Researcher: The target is an antitoxin SocA-like Panacea domain-containing protein: MFCEEKVAQMAAYLLHKRGGRMAYLKLMKLLYLADRVSMNNYGYPITGDRMVSMPKGPVLSQTLNLITGDYASDEFGWGAWIKSEKNYEISLRRKNVTRDDFESLSDAELGVLDAIWRQFGHMSRFDIVEYTHKHCTEWQDPGGSSYPISPSSIFIAVGKSPEVAEKLARELIERQQLDCFLQGLR

The starting minibinder is: SLREALEALLEFVQMKYNINILKFIDLIDKNGNPSDEQVESFEERQKAFKAAREIIRELIKEV

Predicted structure:
Amino acid sequence: MFCEEKVAQMAAYLLHKRGGRMAYLKLMKLLYLADRVSMNNYGYPITGDRMVSMPKGPVLSQTLNLITGDYASDEFGWGAWIKSEKNYEISLRRKNVTRDDFESLSDAELGVLDAIWRQFGHMSRFDIVEYTHKHCTEWQDPGGSSYPISPSSIFIAVGKSPEVAEKLARELIERQQLDCFLQGLR
Amino acid sequence: SLREALEALLEFVQMKYNINILKFIDLIDKNGNPSDEQVESFEERQKAFKAAREIIRELIKEV
């Protein structure tokens, strides 16, 4: 299930490491790769977003809507942490943040973001896009459109056998269905 | 249902809006400053997608 507050804090954490400002496309790719690493390591994404193939590589669908400013955001989520800038850039709204300020993210989730920053933080948005085209085999070039990316294709792409990938994908879907049911009871 | 169909259409239009932005960024990255014609074409598409999106959002409110 998509968690706007978590993705806002993931974005804010990466912006903080960058020095407060980043290009839309670079941030989007870092967030996609973070969810991908979490799926590899723990069987679950951090954001719970829909993963989609687009012409410039894979994206997180609802997160991209937040980045481009086309989706109404929770005042306690994206808009509390993130500010849109001109020239397709995005910035951290808060000053003087520390690791302890990211209360919606576990130590494990912050560890994923640290690993993503270590591996990809130095790369340009062009280099990250090329990386996703070459190495994210779950991505299919959609031409002028988009295609959904299934959880099983991601599990296969990160090295799980087809059998394990199918099992993990079923467990993820069942977890999401259970979460929806439990929220309906409250 | 009608609501589900409208929400799918809204998602499609939002996707097209985002794709148009990504294509324009790619154009700038590859060619440098865009021509006046390229800027106008981009802005016309964005205006159309924004208008379609607003209409669909209003229809969803009525359902």

Modeller: Every structure and binding outcome here is computed rather than measured.

Researcher: Binder R53, in helix 2, rests against target D70 and forms a salt bridge with it. Can I order R53K without worrying about losing binding?

Modeller: Yes, binding is predicted to hold steady. Lysine keeps the positive charge and the salt bridge, which probably explains it. The starting design remains the reference, the best so far, on which each mutant is built and against which it is judged.

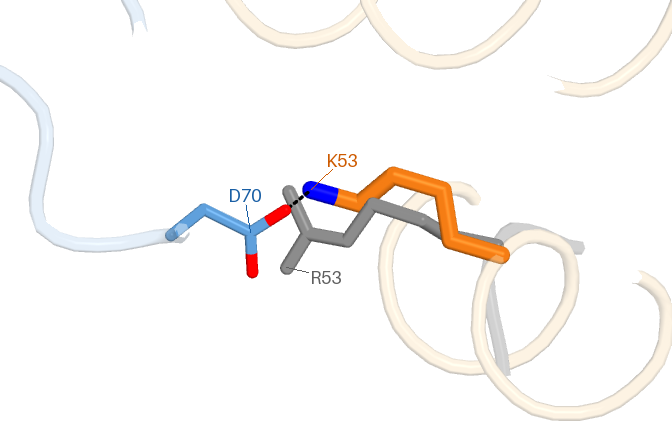
R53K beside target D70, with the old side chain gray, the new one orange and target residues blue. These views use one predicted model apiece and draw its polar contacts as dashes; a bond that most other predictions lack is treated as absent in the text.

Researcher: Binder M15 touches target S146, I21 contacts target T68 and Y88, and R57 hydrogen-bonds to target D70's backbone. Verdict on M15E+I21A+R57H?

Modeller: Predicted to be detrimental, with no reliable placement on the target. Losing nonpolar surface along helix 1 may contribute, but no single edit can be blamed.

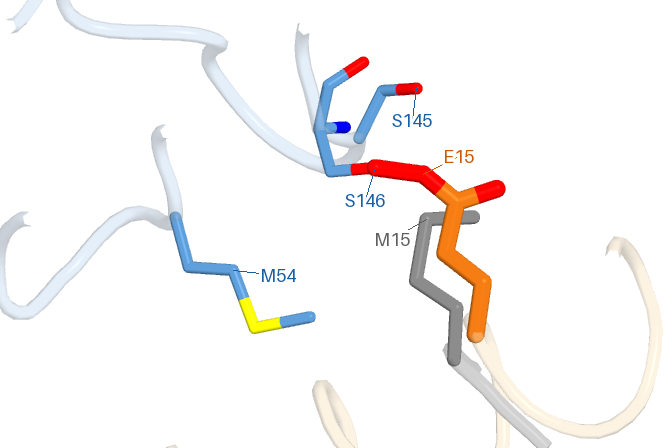
M15E near target M54, S145 and S146.

Researcher: Binder E11 salt-bridges target R50. N18 touches target L64 and hydrogen-bonds to N65 and T68, while binder L22 grazes target L25, M54 and K56. Would E11D+N18F+L22R bind more weakly than the reference, or more strongly?

Modeller: More weakly, the prediction suggests, and its position is uncertain. Phenylalanine cannot make asparagine's side-chain hydrogen bonds, and arginine brings charge to a largely nonpolar patch; either could hurt.

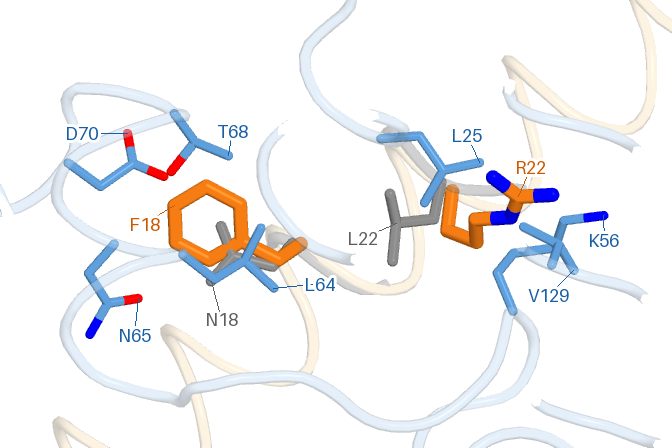
N18F+L22R overlaid on the reference pose, near target L25, K56, L64, N65 and T68.

Researcher: Binder L22 only brushes that patch. Does L22A alone strengthen binding?

Modeller: No, predicted binding weakens, and no clear pose emerges. Even lightly touching, leucine seems to fill space that alanine leaves empty.

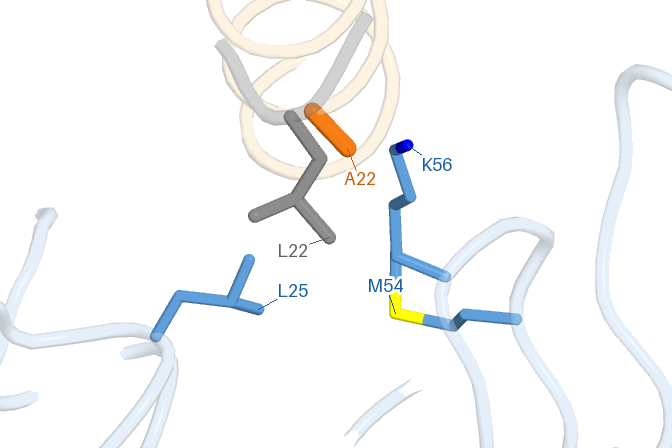
L22A beside target L25, M54 and K56.

Researcher: Binder M15 meets target S146, F24 lies against target Y88, and D29 salt-bridges target R125 while touching F126. Can I order M15L+F24T+D29I without losing binding?

Modeller: No, binding is expected to drop. The new contacts are uncertain, though losing an aromatic ring and a charge pair could both matter.

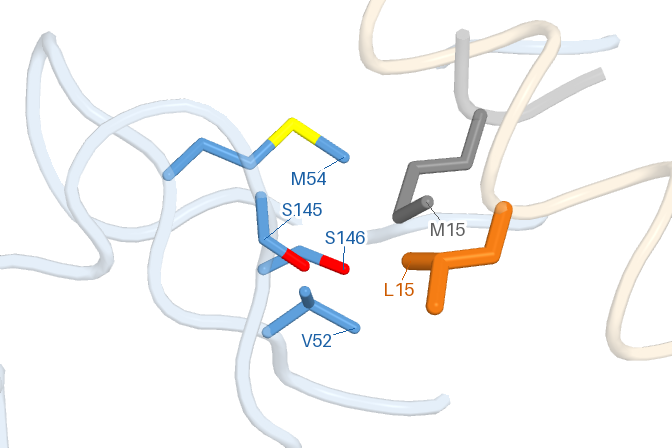
M15L near target V52, M54, S145 and S146.

Researcher: Binder I25 also leans on target Y88. Verdict on changing it alongside M15 and D29, in M15F+I25V+D29E?

Modeller: Detrimental in the prediction, without a dependable pose. Each edit keeps its chemical class, so size or shape may be the problem.

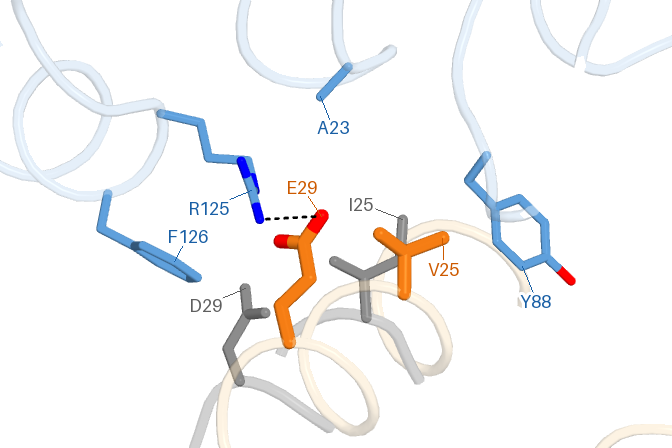
I25V+D29E with target Y88, R125 and F126.

Researcher: Binder N18 hydrogen-bonds to target N65 and T68. Would N18G alone bind more weakly or more strongly?

Modeller: More weakly, as modelled, with no settled placement. Glycine removes the bonding side chain and tends to destabilize helices, and both effects may count.

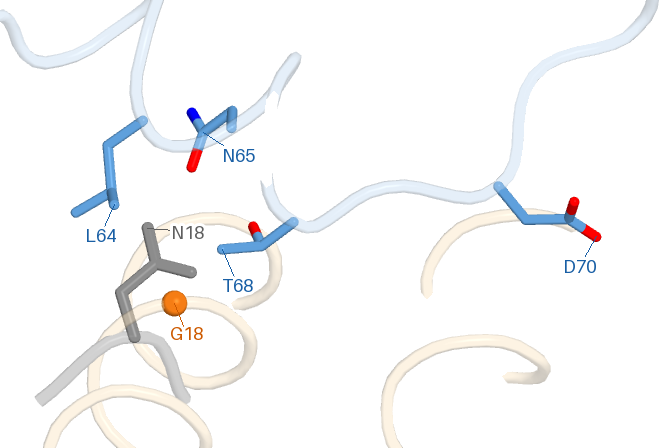
N18G near target L64, N65 and T68.

Researcher: Binder E11 pairs with target R50, and L22 skims target L25, M54 and K56. Does E11R+L22F strengthen binding?

Modeller: No, computed binding gets weaker. Without a trustworthy pose, I cannot separate the charge reversal from the added ring. The reference is still the starting design.

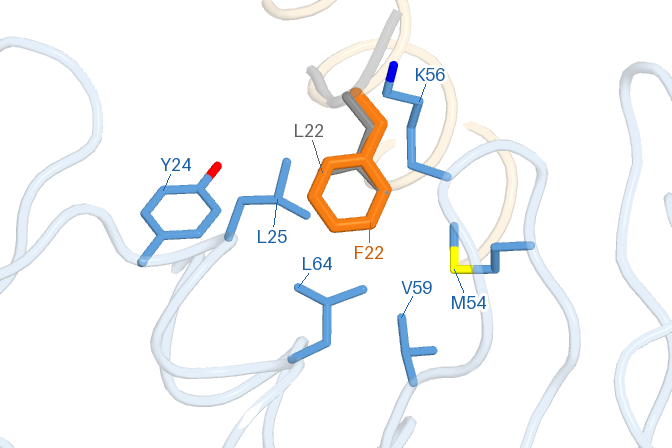
L22F among target Y24, L25, M54, K56, V59 and L64.

Researcher: Binder E11 and R53 form salt bridges with target R50 and D70, respectively. Can I order E11R+R53I without losing binding?

Modeller: Yes, binding is predicted to improve, and this becomes the reference. Binder R11 lies against target R50 despite their like charges, and I53 hardly reaches target D70. With both salt bridges gone, the contacts don't explain the gain.

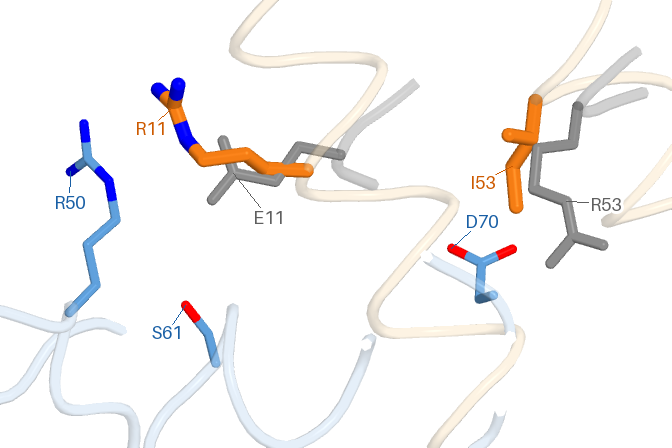
E11R+R53I with target R50, S61 and D70.

Researcher: Binder F12 has no consistent target contact, while F24 and I25 both touch target Y88. Verdict on F12Y+F24I+I25L?

Modeller: Strongly detrimental, by prediction, and the binder cannot be placed confidently. Reshaping both side chains against the target tyrosine may spoil the fit, though F12Y could contribute.

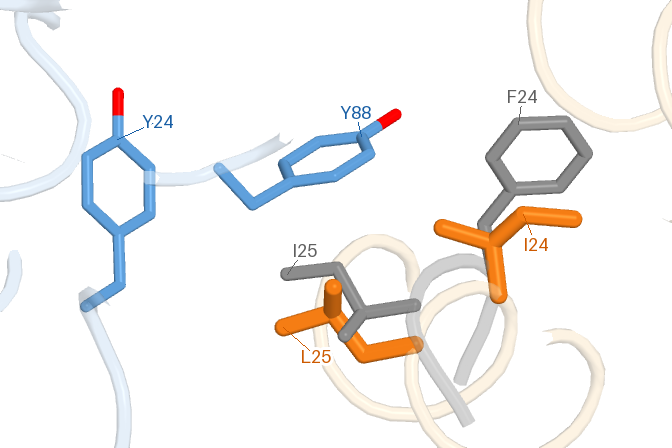
F24I+I25L near target Y24 and Y88.

Researcher: Binder E4 makes no stable contact, L22 now grazes target L25, M54 and L64, and I25 touches target Y88. Would E4A+L22W+I25M bind more weakly or more strongly?

Modeller: More strongly, the prediction says, so all three edits enter the reference. Binder W22 hydrogen-bonds to target Y24 and nestles against L25, M54, P55, K56, V59 and L64. Binder M25 keeps contact with target Y88, and A4 stays uninvolved. Binder M15 and D26 lose their packing against target S146 and K56, respectively. Tryptophan plausibly helps through its broad ring and an NH donor that phenylalanine lacks, but no mutant isolates it.

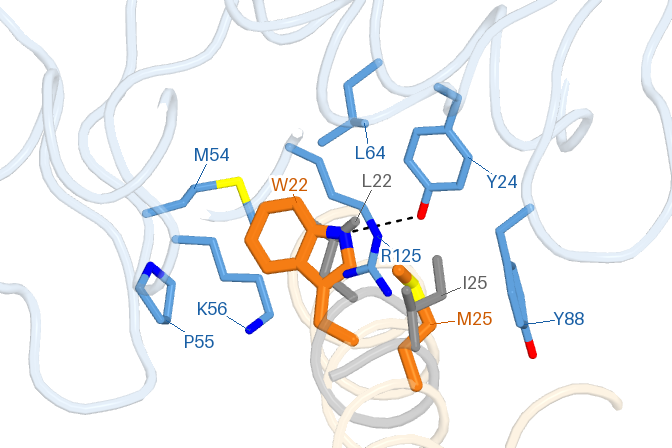
L22W+I25M among target Y24, M54, P55, K56, L64 and Y88.

Researcher: Binder F42, in helix 2, just reaches target Y88. Does F42W strengthen binding?

Modeller: No, modelled binding weakens. The tryptophan's contact is equally marginal, and binder M15 regains target S146, so the contacts leave the loss unexplained.

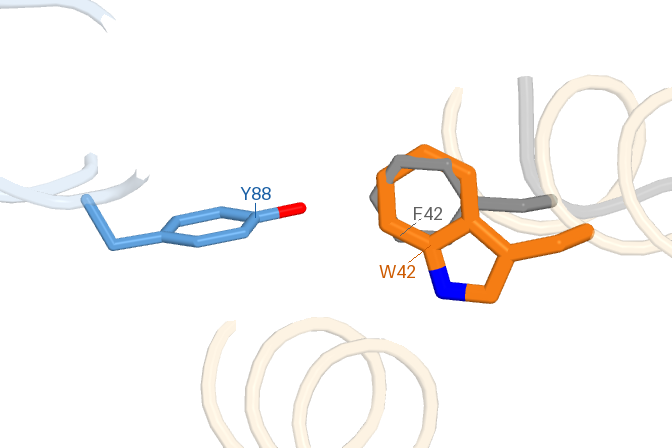
F42W beside target Y88.

Researcher: Binder N18 still hydrogen-bonds to target N65 and T68, D26 salt-bridges target K56, and I53 has no lasting contact. Can I order N18D+D26A+I53L without losing binding?

Modeller: No, predicted binding drops sharply, leaving no reliable pose. Aspartate lacks asparagine's side-chain hydrogen-bond donor, and alanine cannot pair with lysine; either might be responsible.

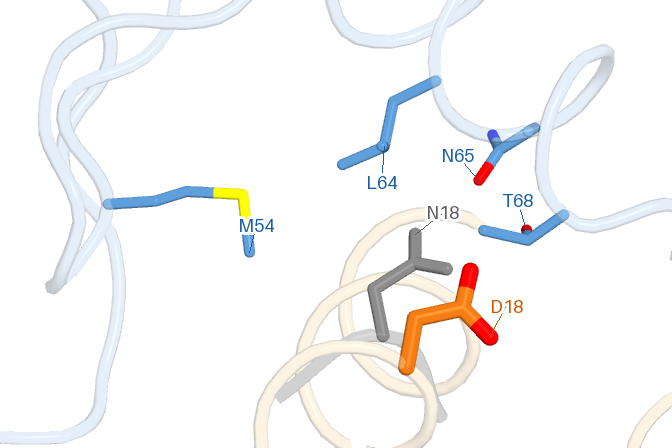
N18D overlaid on the reference pose, near target M54, L64, N65 and T68.

Researcher: Binder Q14 hydrogen-bonds to target N65, Y17 now bonds to target T68's backbone, and R57 rests on target Y71. Verdict on Q14K+Y17R+R57L?

Modeller: Predicted to be very detrimental. The placement is unclear, but putting two positive side chains near binder N18 may disrupt that cluster of hydrogen bonds.

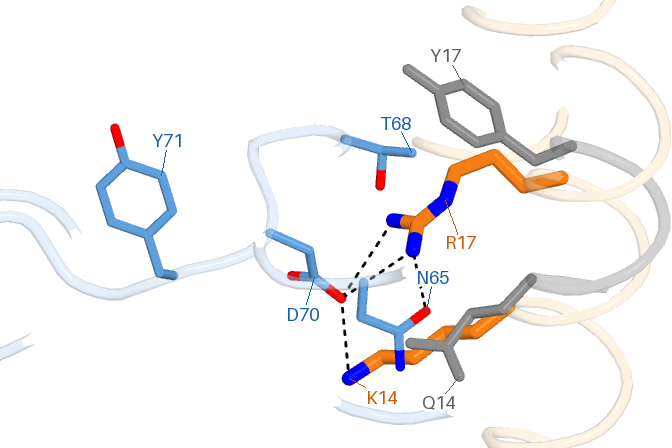
Q14K+Y17R near target N65, T68, D70 and Y71.

Researcher: Binder I28, in helix 1, has no regular contact with the target. Would I28E bind more weakly or more strongly?

Modeller: More strongly, as computed, making it the new reference. E28 lies against target Y88 and hydrogen-bonds to it. Glutamate probably offers the tyrosine a polar partner that isoleucine cannot.

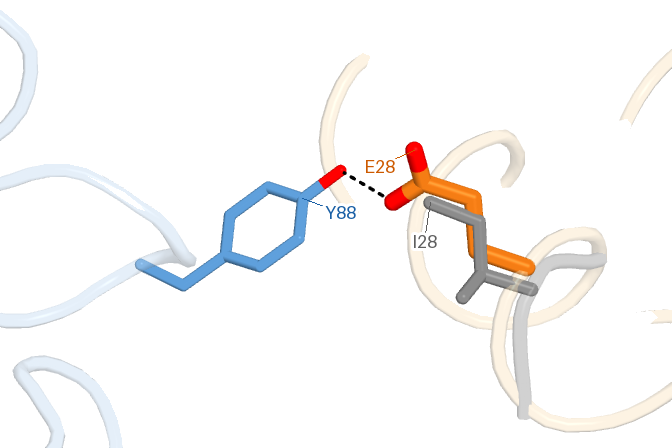
I28E beside target Y88.

Researcher: Binder R11 still sits against the like-charged target R50. Does R11V strengthen binding?

Modeller: No, predicted binding stays about the same, so the reference stands. Valine touches target R50 without repulsion. Binder M15 gains contact with target L64 and S146, and M25 with target K56, while binder Y17 loses its bond to target T68's backbone. These shifts may cancel.

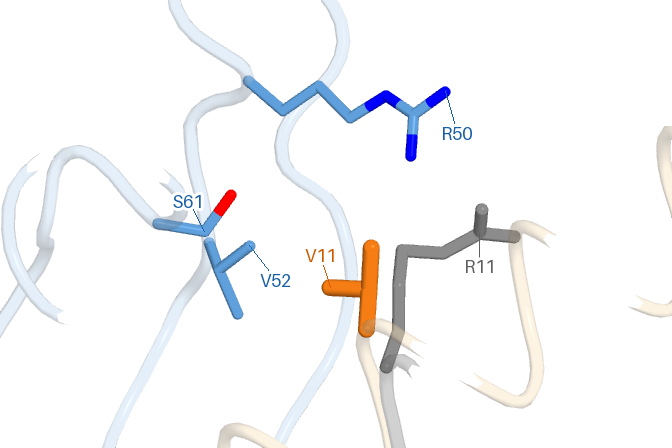
R11V near target R50, V52 and S61.

Researcher: Which design is best overall?

Modeller: The one carrying E4A+E11R+L22W+I25M+I28E+R53I. Its interface is confidently modelled, and it is predicted to bind far better than the start: SLRAALEALLRFVQMKYNINIWKFMDLEDKNGNPSDEQVESFEERQKAFKAAIEIIRELIKEV

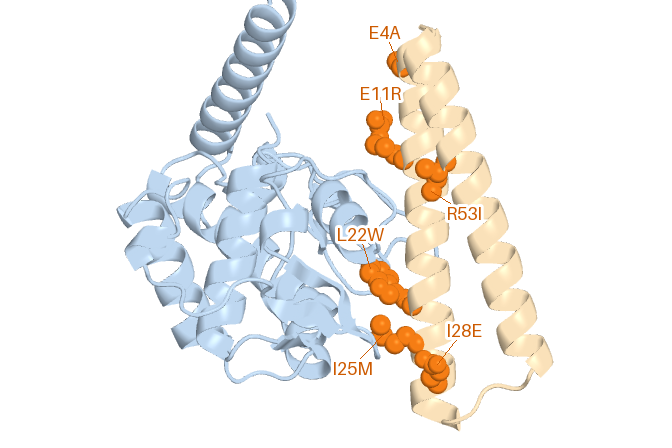
The final complex, with the target pale blue, the binder pale orange and side chains that differ from the start as orange spheres.

Researcher: What does this target want from a binder?

Modeller: The predictions favor an interface carried by helix 1. At its center, binder W22 covers target L25, M54, P55, K56 and L64 and hydrogen-bonds to Y24, with nonpolar binder I19 alongside. Neutral polar binder residues Q14, Y17 and N18 supply hydrogen bonds to target N65 and T68.

Target Y88 suits nonpolar packing from binder I21 and M25, plus a hydrogen bond from E28. Acidic binder D26 and D29 pair with target K56 and R125. Salt bridges at binder positions 11 and 53 appear dispensable.

The predictions argue against stripping the side chain from binder N18, shrinking position 22 to alanine or enlarging F42 to tryptophan. Replacing binder Q14, M15, Y17, I21, F24, D26, D29 or R57 also looks risky, though that evidence comes only from combined edits.